Engineer: The target is prefoldin subunit beta: MEMDQETQAKIQELQSYEQNLQALLMQKQAFQMELSETENALKEITSSNEDVFKIVGNIMIKSDKNKIEEDLRKKKDLMDLRLKSIEKQEADLAKQADELKKEVMKKIK
The starting antibody Fv, with its heavy chain (HC) and light chain (LC) each numbered sequentially, is: VH: DVQLQESGPSLVKPSQTLSLTCSVTGDDIGLHEYSWIRKFPGNRLEYMGYVNFIGLTHYNPSLKSRISITRDTSKNQYYLDLNSVTTEDTATYYCANEFNLYWGQGTLVTVSA VL: DIVLTQSPATLSVTPGNSVSLSCRASQSVDIFLHWYQQKSHESPRLLIKAISLRESGIPSRFSGSGSGTDFTLSINSVETEDFGMYFCQQSDSSPPTFGGGTKLEIK

Here is the predicted structure of the unmutated complex.
């Protein structure tokens, strides 16, 4: 069956939505990994009485535990915000793709 | 540090297209979301739209028929086109990065015959 | 569109005193409420994002609080450099919207 130019363009657009959804998923997974690493660091620093060290150049310097903990909590909160933002973008794009898919399926019938 | 700078005309005639460029240094615009925001006389701010890390755009519905945001990742620039301007589009235009952490210095665009 | 109502529109304060700026949203904006400062002839500066996350380099006298529809920016012991406009902004619903601003001025 012949498809008009409008339907062919919509099928191409739907393929683009799938590619974009995969790109958003990959970025979300990277943020999730960074969040998990930050949370693990927080667990270690809050559950331990051991000194905290950071590397500056080639030397290890004893660091203020409270300052490092504060920085980690700020990083965690930032990653939570980034994850919520990308989840909203993903959900919106998935909704648009689903609506377009339904429109295309009606025309192919 | 990320730096953004707006460039373009400071005077545009009604019915013409307002075109602005944001030049970004210190960040790869292909990796992050970038936006346009304008401030009207009287201190009212309006979020105009953004382009995200994969080139998808989202526009304020009030501008959707007139606005276009594009980018050139090889030049690390992104652009605003606002069609069919009127005197009500007179504002200071800002470009901003992800979460509006860094803003350009702003460029005043006057729409006047 | 989500309307953000800031009050008061103008707040006169003597340096050293503390103030609170209000932002009320027409519907819940979850954690997506942000605060900006804009001084004369300058670009807006992000102070606080996600209700209470103070940006790097912002003095600790600035703090944000609230939930749902009611949000507050607090400035403990206002300094002369703090005078200017303050805006809240939501990014929960499209389009993102700004409040009308609160002008903080010397009494």

Analyst: All structures and binding outcomes here are computed predictions, not measurements.

Engineer: What does HC I54N do, in CDR-H2?

Analyst: It is predicted to destabilize the complex. In the starting design, which is our template, HC Ile54 rests against target Asn20, Ala23 and Leu24. With asparagine there is no reliable pose to inspect, but a polar amide is probably a poor match for that largely nonpolar patch of helix.

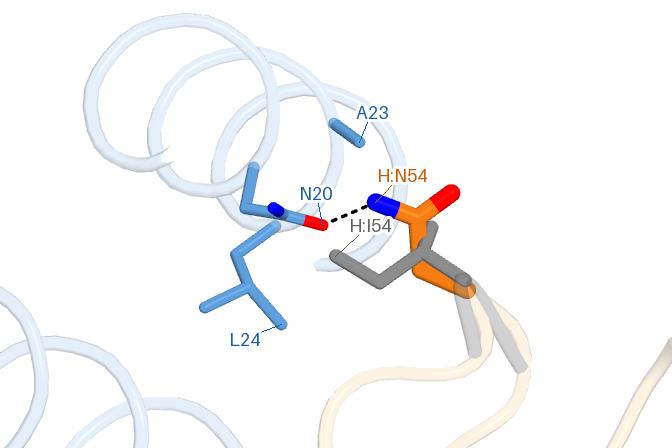
HC I54N beside target Asn20, Ala23 and Leu24, with the old side chain in gray, the new one in orange and the target's residues in blue. Only one of the repeated predictions is pictured each time, with dashes for its possible hydrogen bonds; the description keeps to bonds found in a majority of the models.

Engineer: And HC N52S, in the same loop?

Analyst: The modelled interaction gets much weaker. HC Asn52 hydrogen-bonds to target Gln89 in the template, and the serine design cannot be placed with confidence. Serine can form hydrogen bonds too, but it is shorter and may fall short of this partner. HC Asn52 stays.

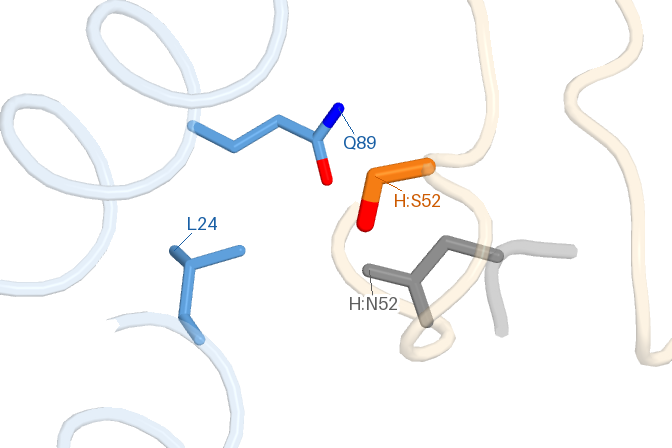
HC N52S, shown with target Leu24 and Gln89.

Engineer: What happens with LC I31E, in CDR-L1?

Analyst: Predicted binding is about the same. LC Ile31 lies against target Lys84, and glutamate keeps that contact while adding a salt bridge to it. An exposed charge pair may only repay the cost of drawing both groups out of water. The template keeps isoleucine.

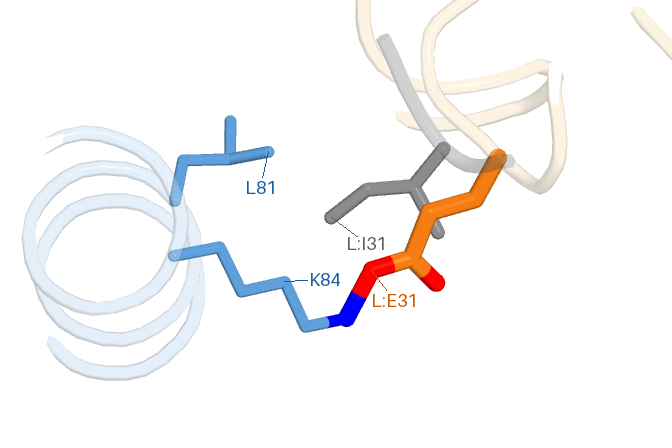
LC I31E near target Leu81 and Lys84.

Engineer: How does the combination HC I54W + HC F99M + LC I31Q fare?

Analyst: It is predicted to destabilize the complex severely. In the template, HC Ile54 covers target Asn20, Ala23 and Leu24, HC Phe99 in CDR-H3 sits on target Leu81, Arg82 and Ser85, and LC Ile31 meets target Lys84. No dependable pose emerges for the new design. Tryptophan may crowd its site, or methionine may replace a flat ring poorly, but no single replacement can be blamed.

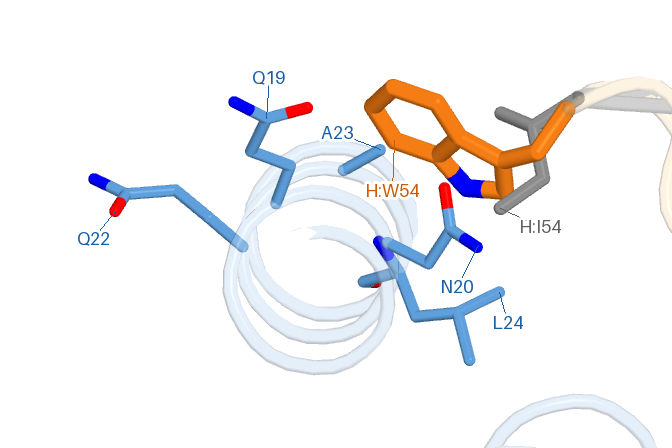
HC I54W, with the variant laid onto the earlier design's pose, beside target Gln19, Asn20, Gln22, Ala23 and Leu24.

Engineer: What about LC D30G, in CDR-L1?

Analyst: The modelled interaction holds roughly level. Neither aspartate nor glycine makes a lasting contact with the target here, though the neighbors shift. LC Asp92 moves its salt bridge from target Lys88 to Lys84, LC Ile31 leaves target Lys84, and LC Phe32 leaves target Lys88. The two arrangements appear about equally good, and the template is unchanged.

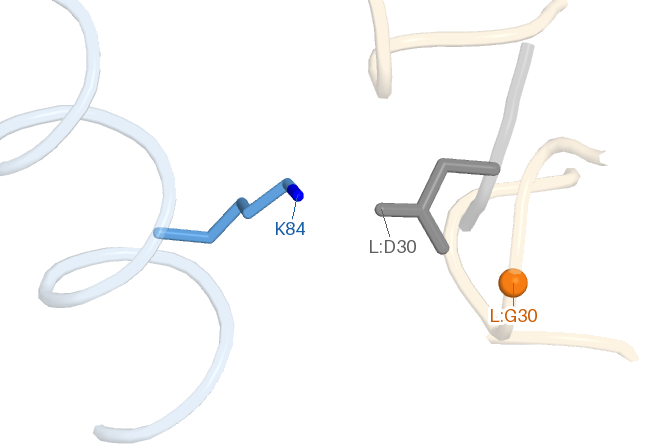
LC D30G, with target Lys84.

Engineer: Does HC E33T, in CDR-H1, make a difference?

Analyst: Yes, the modelled interaction gets weaker. HC Glu33 hydrogen-bonds to target Gln89, while the threonine design has no trustworthy pose. My inference is that this position needs a side chain long enough to reach that glutamine, and threonine is short and branched.

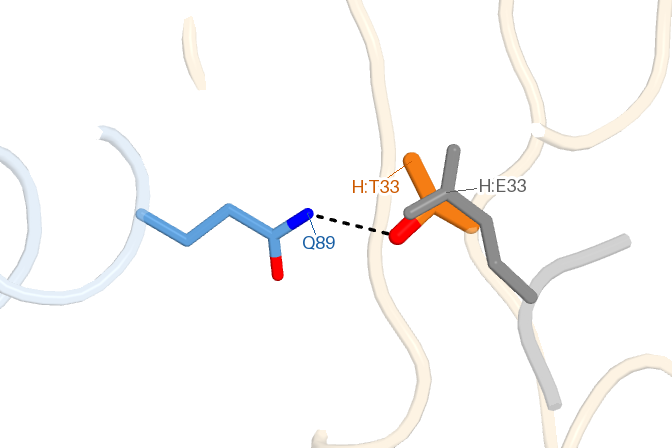
HC E33T next to target Gln89.

Engineer: What comes of LC P96E, in CDR-L3?

Analyst: This replacement is predicted to stabilize the complex, and the design becomes the template. The contacts do not explain why. Neither residue touches the target consistently, and the design loses the contact of LC Ile31 with target Lys84, that of LC Phe32 with target Lys88, and the salt bridge from LC Asp92 to target Lys88. Removing proline may let the loop relax, or the added negative charge may suit the target's lysines.

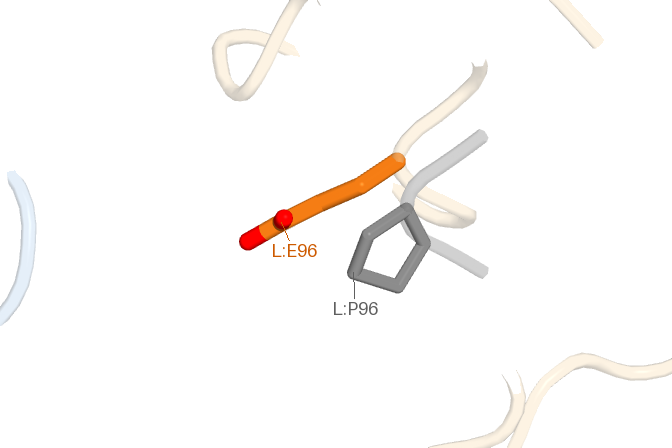
LC P96E, with no target residue close enough to be drawn.

Engineer: With LC Glu96 in place, what does LC D92L do in that loop?

Analyst: It weakens the modelled interaction. In this template LC Asp92 makes a backbone hydrogen bond to target Lys88, whereas leucine only grazes that lysine. Leucine has the same backbone atoms, so the aspartate side chain probably helps position the loop, and its charge suits a surface bearing lysines. We keep the aspartate.

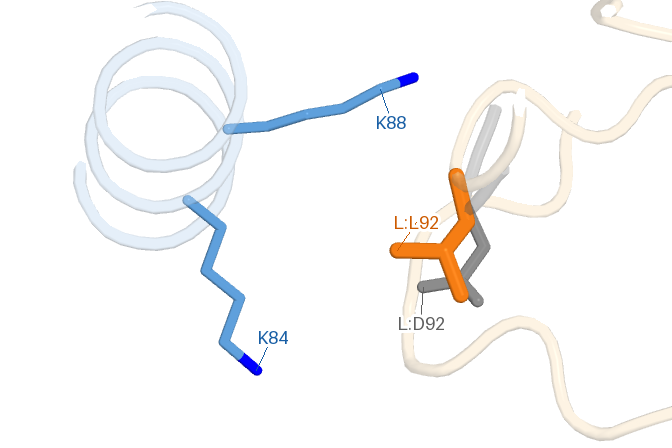
LC D92L beside target Lys84 and Lys88.

Engineer: How about HC L56I, in CDR-H2?

Analyst: The complex is predicted to be less stable. Isoleucine touches target Asn20 and Leu93 just as leucine does, but nearby HC Phe53 loses its contact with target Ile86. Branching next to the backbone may nudge the loop, so even an isomer need not be an equivalent. The replacement is dropped.

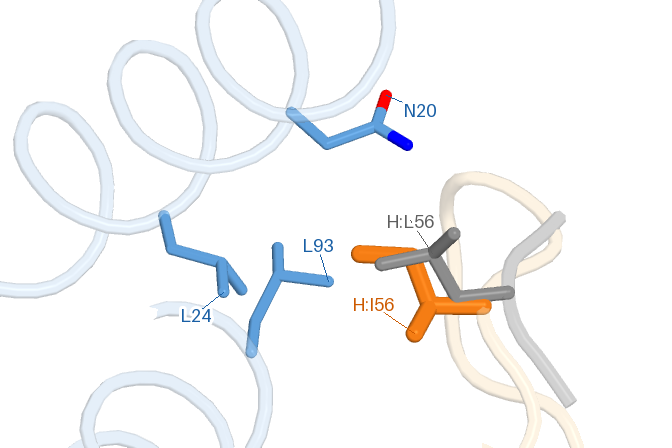
HC L56I among target Asn20, Leu24 and Leu93.

Engineer: What is the effect of LC S91E, in CDR-L3?

Analyst: There is no appreciable change in predicted stability. Serine and glutamate both hydrogen-bond to target Lys88 through the backbone, and the new carboxylate finds no partner on the target. An acid does not necessarily help just because a lysine is nearby. LC Ser91 remains.

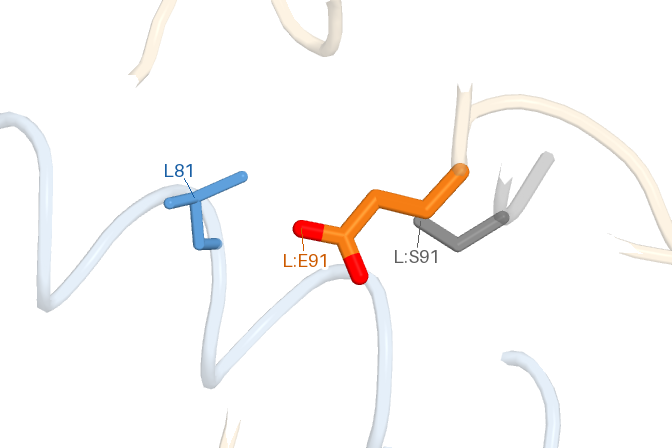
LC S91E, shown with target Leu81.

Engineer: And LC F32Y, in CDR-L1?

Analyst: The modelled interaction is about as strong as the template's. Either ring lies against target Leu81 and Lys84, and tyrosine's hydroxyl adds no hydrogen bond to the target. The ring itself seems to do the work, so phenylalanine stays.

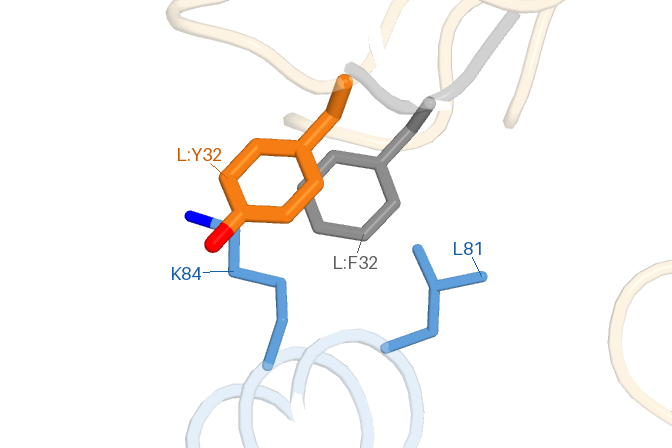
LC F32Y with target Leu81 and Lys84.

Engineer: Where does HC H58F, in CDR-H2, leave us?

Analyst: With a stronger modelled interaction, and a new template. HC His58 has no persistent target contact, but phenylalanine settles against target Gln89 and Asp92. HC Tyr50 gains a hydrogen bond to target Gln89, HC Asn52 packs against that same residue, and LC Asp92 gains a backbone hydrogen bond to target Lys84. Meanwhile HC Ile54 lets go of target Ala23 and Leu24. The larger, less polar ring probably seats the binder better on the helix carrying Gln89.

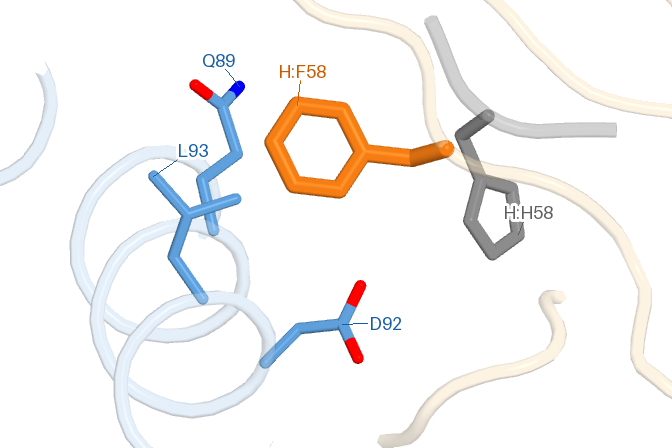
HC H58F beside target Gln89, Asp92 and Leu93.

Engineer: What does HC E33M + HC L56S + LC A50L give?

Analyst: Together they are predicted to stabilize the complex, and all three enter the template. HC Met33 packs against target Gln89 where glutamate made a hydrogen bond, which fits the idea that reach matters more than charge there. HC Ser56 gives up leucine's packing on target Asn20 and Leu93 for a hydrogen bond to Asn20. In CDR-L2, LC Ala50 touches only target Leu81, while the longer leucine also reaches target Asp77.

Around them, HC Tyr50 switches its hydrogen bond from target Gln89 to Asp92, HC Ile54 regains target Leu24, and the backbone of HC Thr57 bonds to target Gln96. HC Asn52 stops packing on target Gln89, and HC Phe53 leaves target Ile86. The credit belongs to the set, since none of these replacements appears alone.

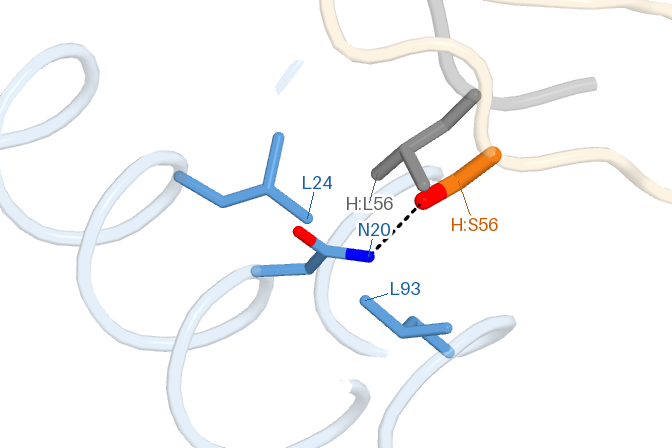
HC L56S with target Asn20, Leu24 and Leu93.

Engineer: On that template, what does HC F53W do, in CDR-H2?

Analyst: Predicted stability hardly moves. Tryptophan keeps phenylalanine's packing against target Leu24 and Gln27 and adds a hydrogen bond to Gln27. The site evidently has room for a bigger ring, but the new bond may merely replace one to water. HC Phe53 is retained.

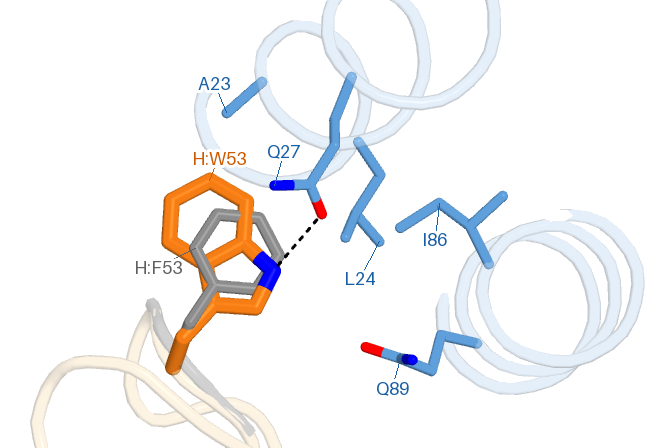
HC F53W among target Ala23, Leu24, Gln27, Ile86 and Gln89.

Engineer: How does HC F53Y + LC S91G + LC E96R turn out?

Analyst: The modelled interaction gets far weaker. In the template, HC Phe53 contacts target Leu24 and Gln27, the LC Ser91 backbone bonds to target Lys88, and LC Glu96 now forms a salt bridge with that lysine. The new design's pose is too uncertain to read. Arginine would turn that attraction into repulsion, which makes it a plausible culprit, but glycine could loosen the loop and tyrosine's hydroxyl could fit badly. Their effects cannot be separated.

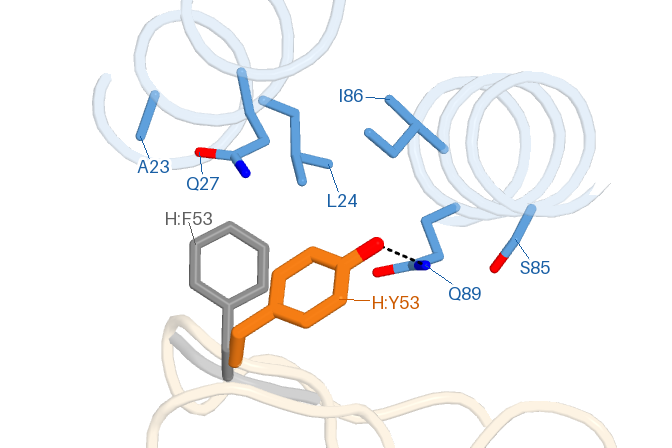
HC F53Y with target Ala23, Leu24, Gln27, Ser85, Ile86 and Gln89.

Engineer: What about LC E96D by itself?

Analyst: It leaves the predicted stability essentially unchanged. Aspartate forms the salt bridge to target Lys88 just as glutamate does. The flexible lysine can presumably adjust to either, suggesting that the negative charge matters more than the exact length. The template keeps glutamate.

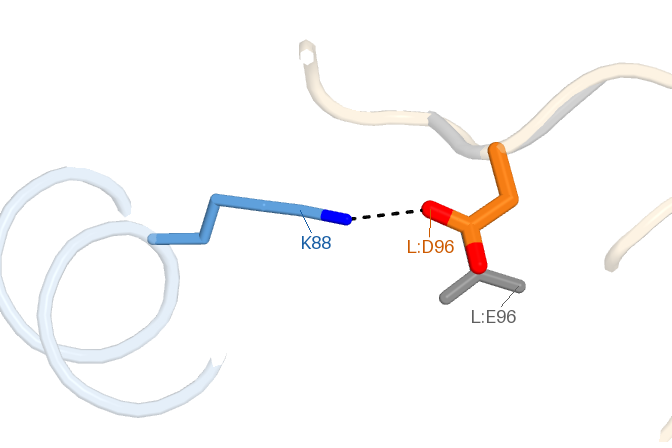
LC E96D beside target Lys88.

Engineer: And LC F32Y on the current template?

Analyst: The modelled interaction is again neither clearly stronger nor weaker. Here LC Phe32 rests only on target Lys84, and tyrosine does the same. In both settings the hydroxyl seems tolerated but brings nothing, so it is not adopted.

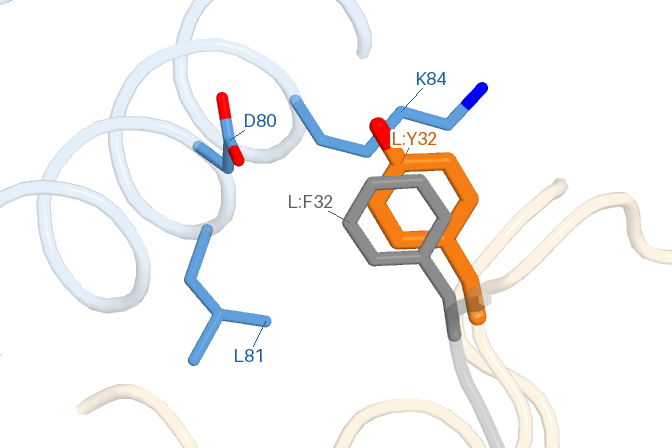
LC F32Y near target Asp80, Leu81 and Lys84.

Engineer: Which design is best overall?

Analyst: The template carrying HC E33M + HC L56S + HC H58F + LC A50L + LC P96E. Its modelled interaction is far stronger than the starting design's, although the predicted interface is only moderately certain.

Its sequence is: VH: DVQLQESGPSLVKPSQTLSLTCSVTGDDIGLHMYSWIRKFPGNRLEYMGYVNFIGSTFYNPSLKSRISITRDTSKNQYYLDLNSVTTEDTATYYCANEFNLYWGQGTLVTVSA VL: DIVLTQSPATLSVTPGNSVSLSCRASQSVDIFLHWYQQKSHESPRLLIKLISLRESGIPSRFSGSGSGTDFTLSINSVETEDFGMYFCQQSDSSPETFGGGTKLEIK

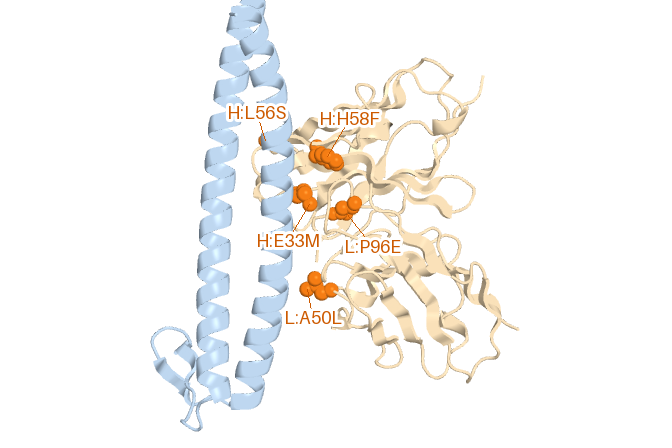
The whole final complex, with the target in pale blue, the binder in pale orange and the side chains that differ from the start as orange spheres.

Engineer: So what does this target want from a binder?

Analyst: The predictions favor a binder that spans two helical stretches, target Asn20 to Gln27 and target Asp77 to Gln96. On the first, they favor an aromatic ring at HC 53, either phenylalanine or tryptophan, and nonpolar isoleucine at HC 54, both against target Leu24. HC Ser56 supplies a hydrogen bond to target Asn20, though its support comes only from a combined design.

On the second, target Gln89 is a hub, met by a hydrogen bond from HC Asn52, the ring of HC Tyr50 and a long side chain at HC 33. HC Phe58 lies against target Asp92, while HC Phe99 and LC Leu50 cover target Leu81. The target's lysines are best matched with acids in CDR-L3: LC Asp92 for Lys84, and glutamate or aspartate at LC 96 for Lys88. Either phenylalanine or tyrosine serves at LC 32, alongside target Lys84.

The predictions disfavor shortening HC 33 to threonine or HC 52 to serine, and putting asparagine at HC 54, isoleucine at HC 56 or leucine at LC 92. A positive charge at LC 96 is suspect, though never tested alone. Extra acids at LC 31 or LC 91 bring no predicted gain, and a new salt bridge or hydrogen bond does not by itself mean a stronger modelled interaction.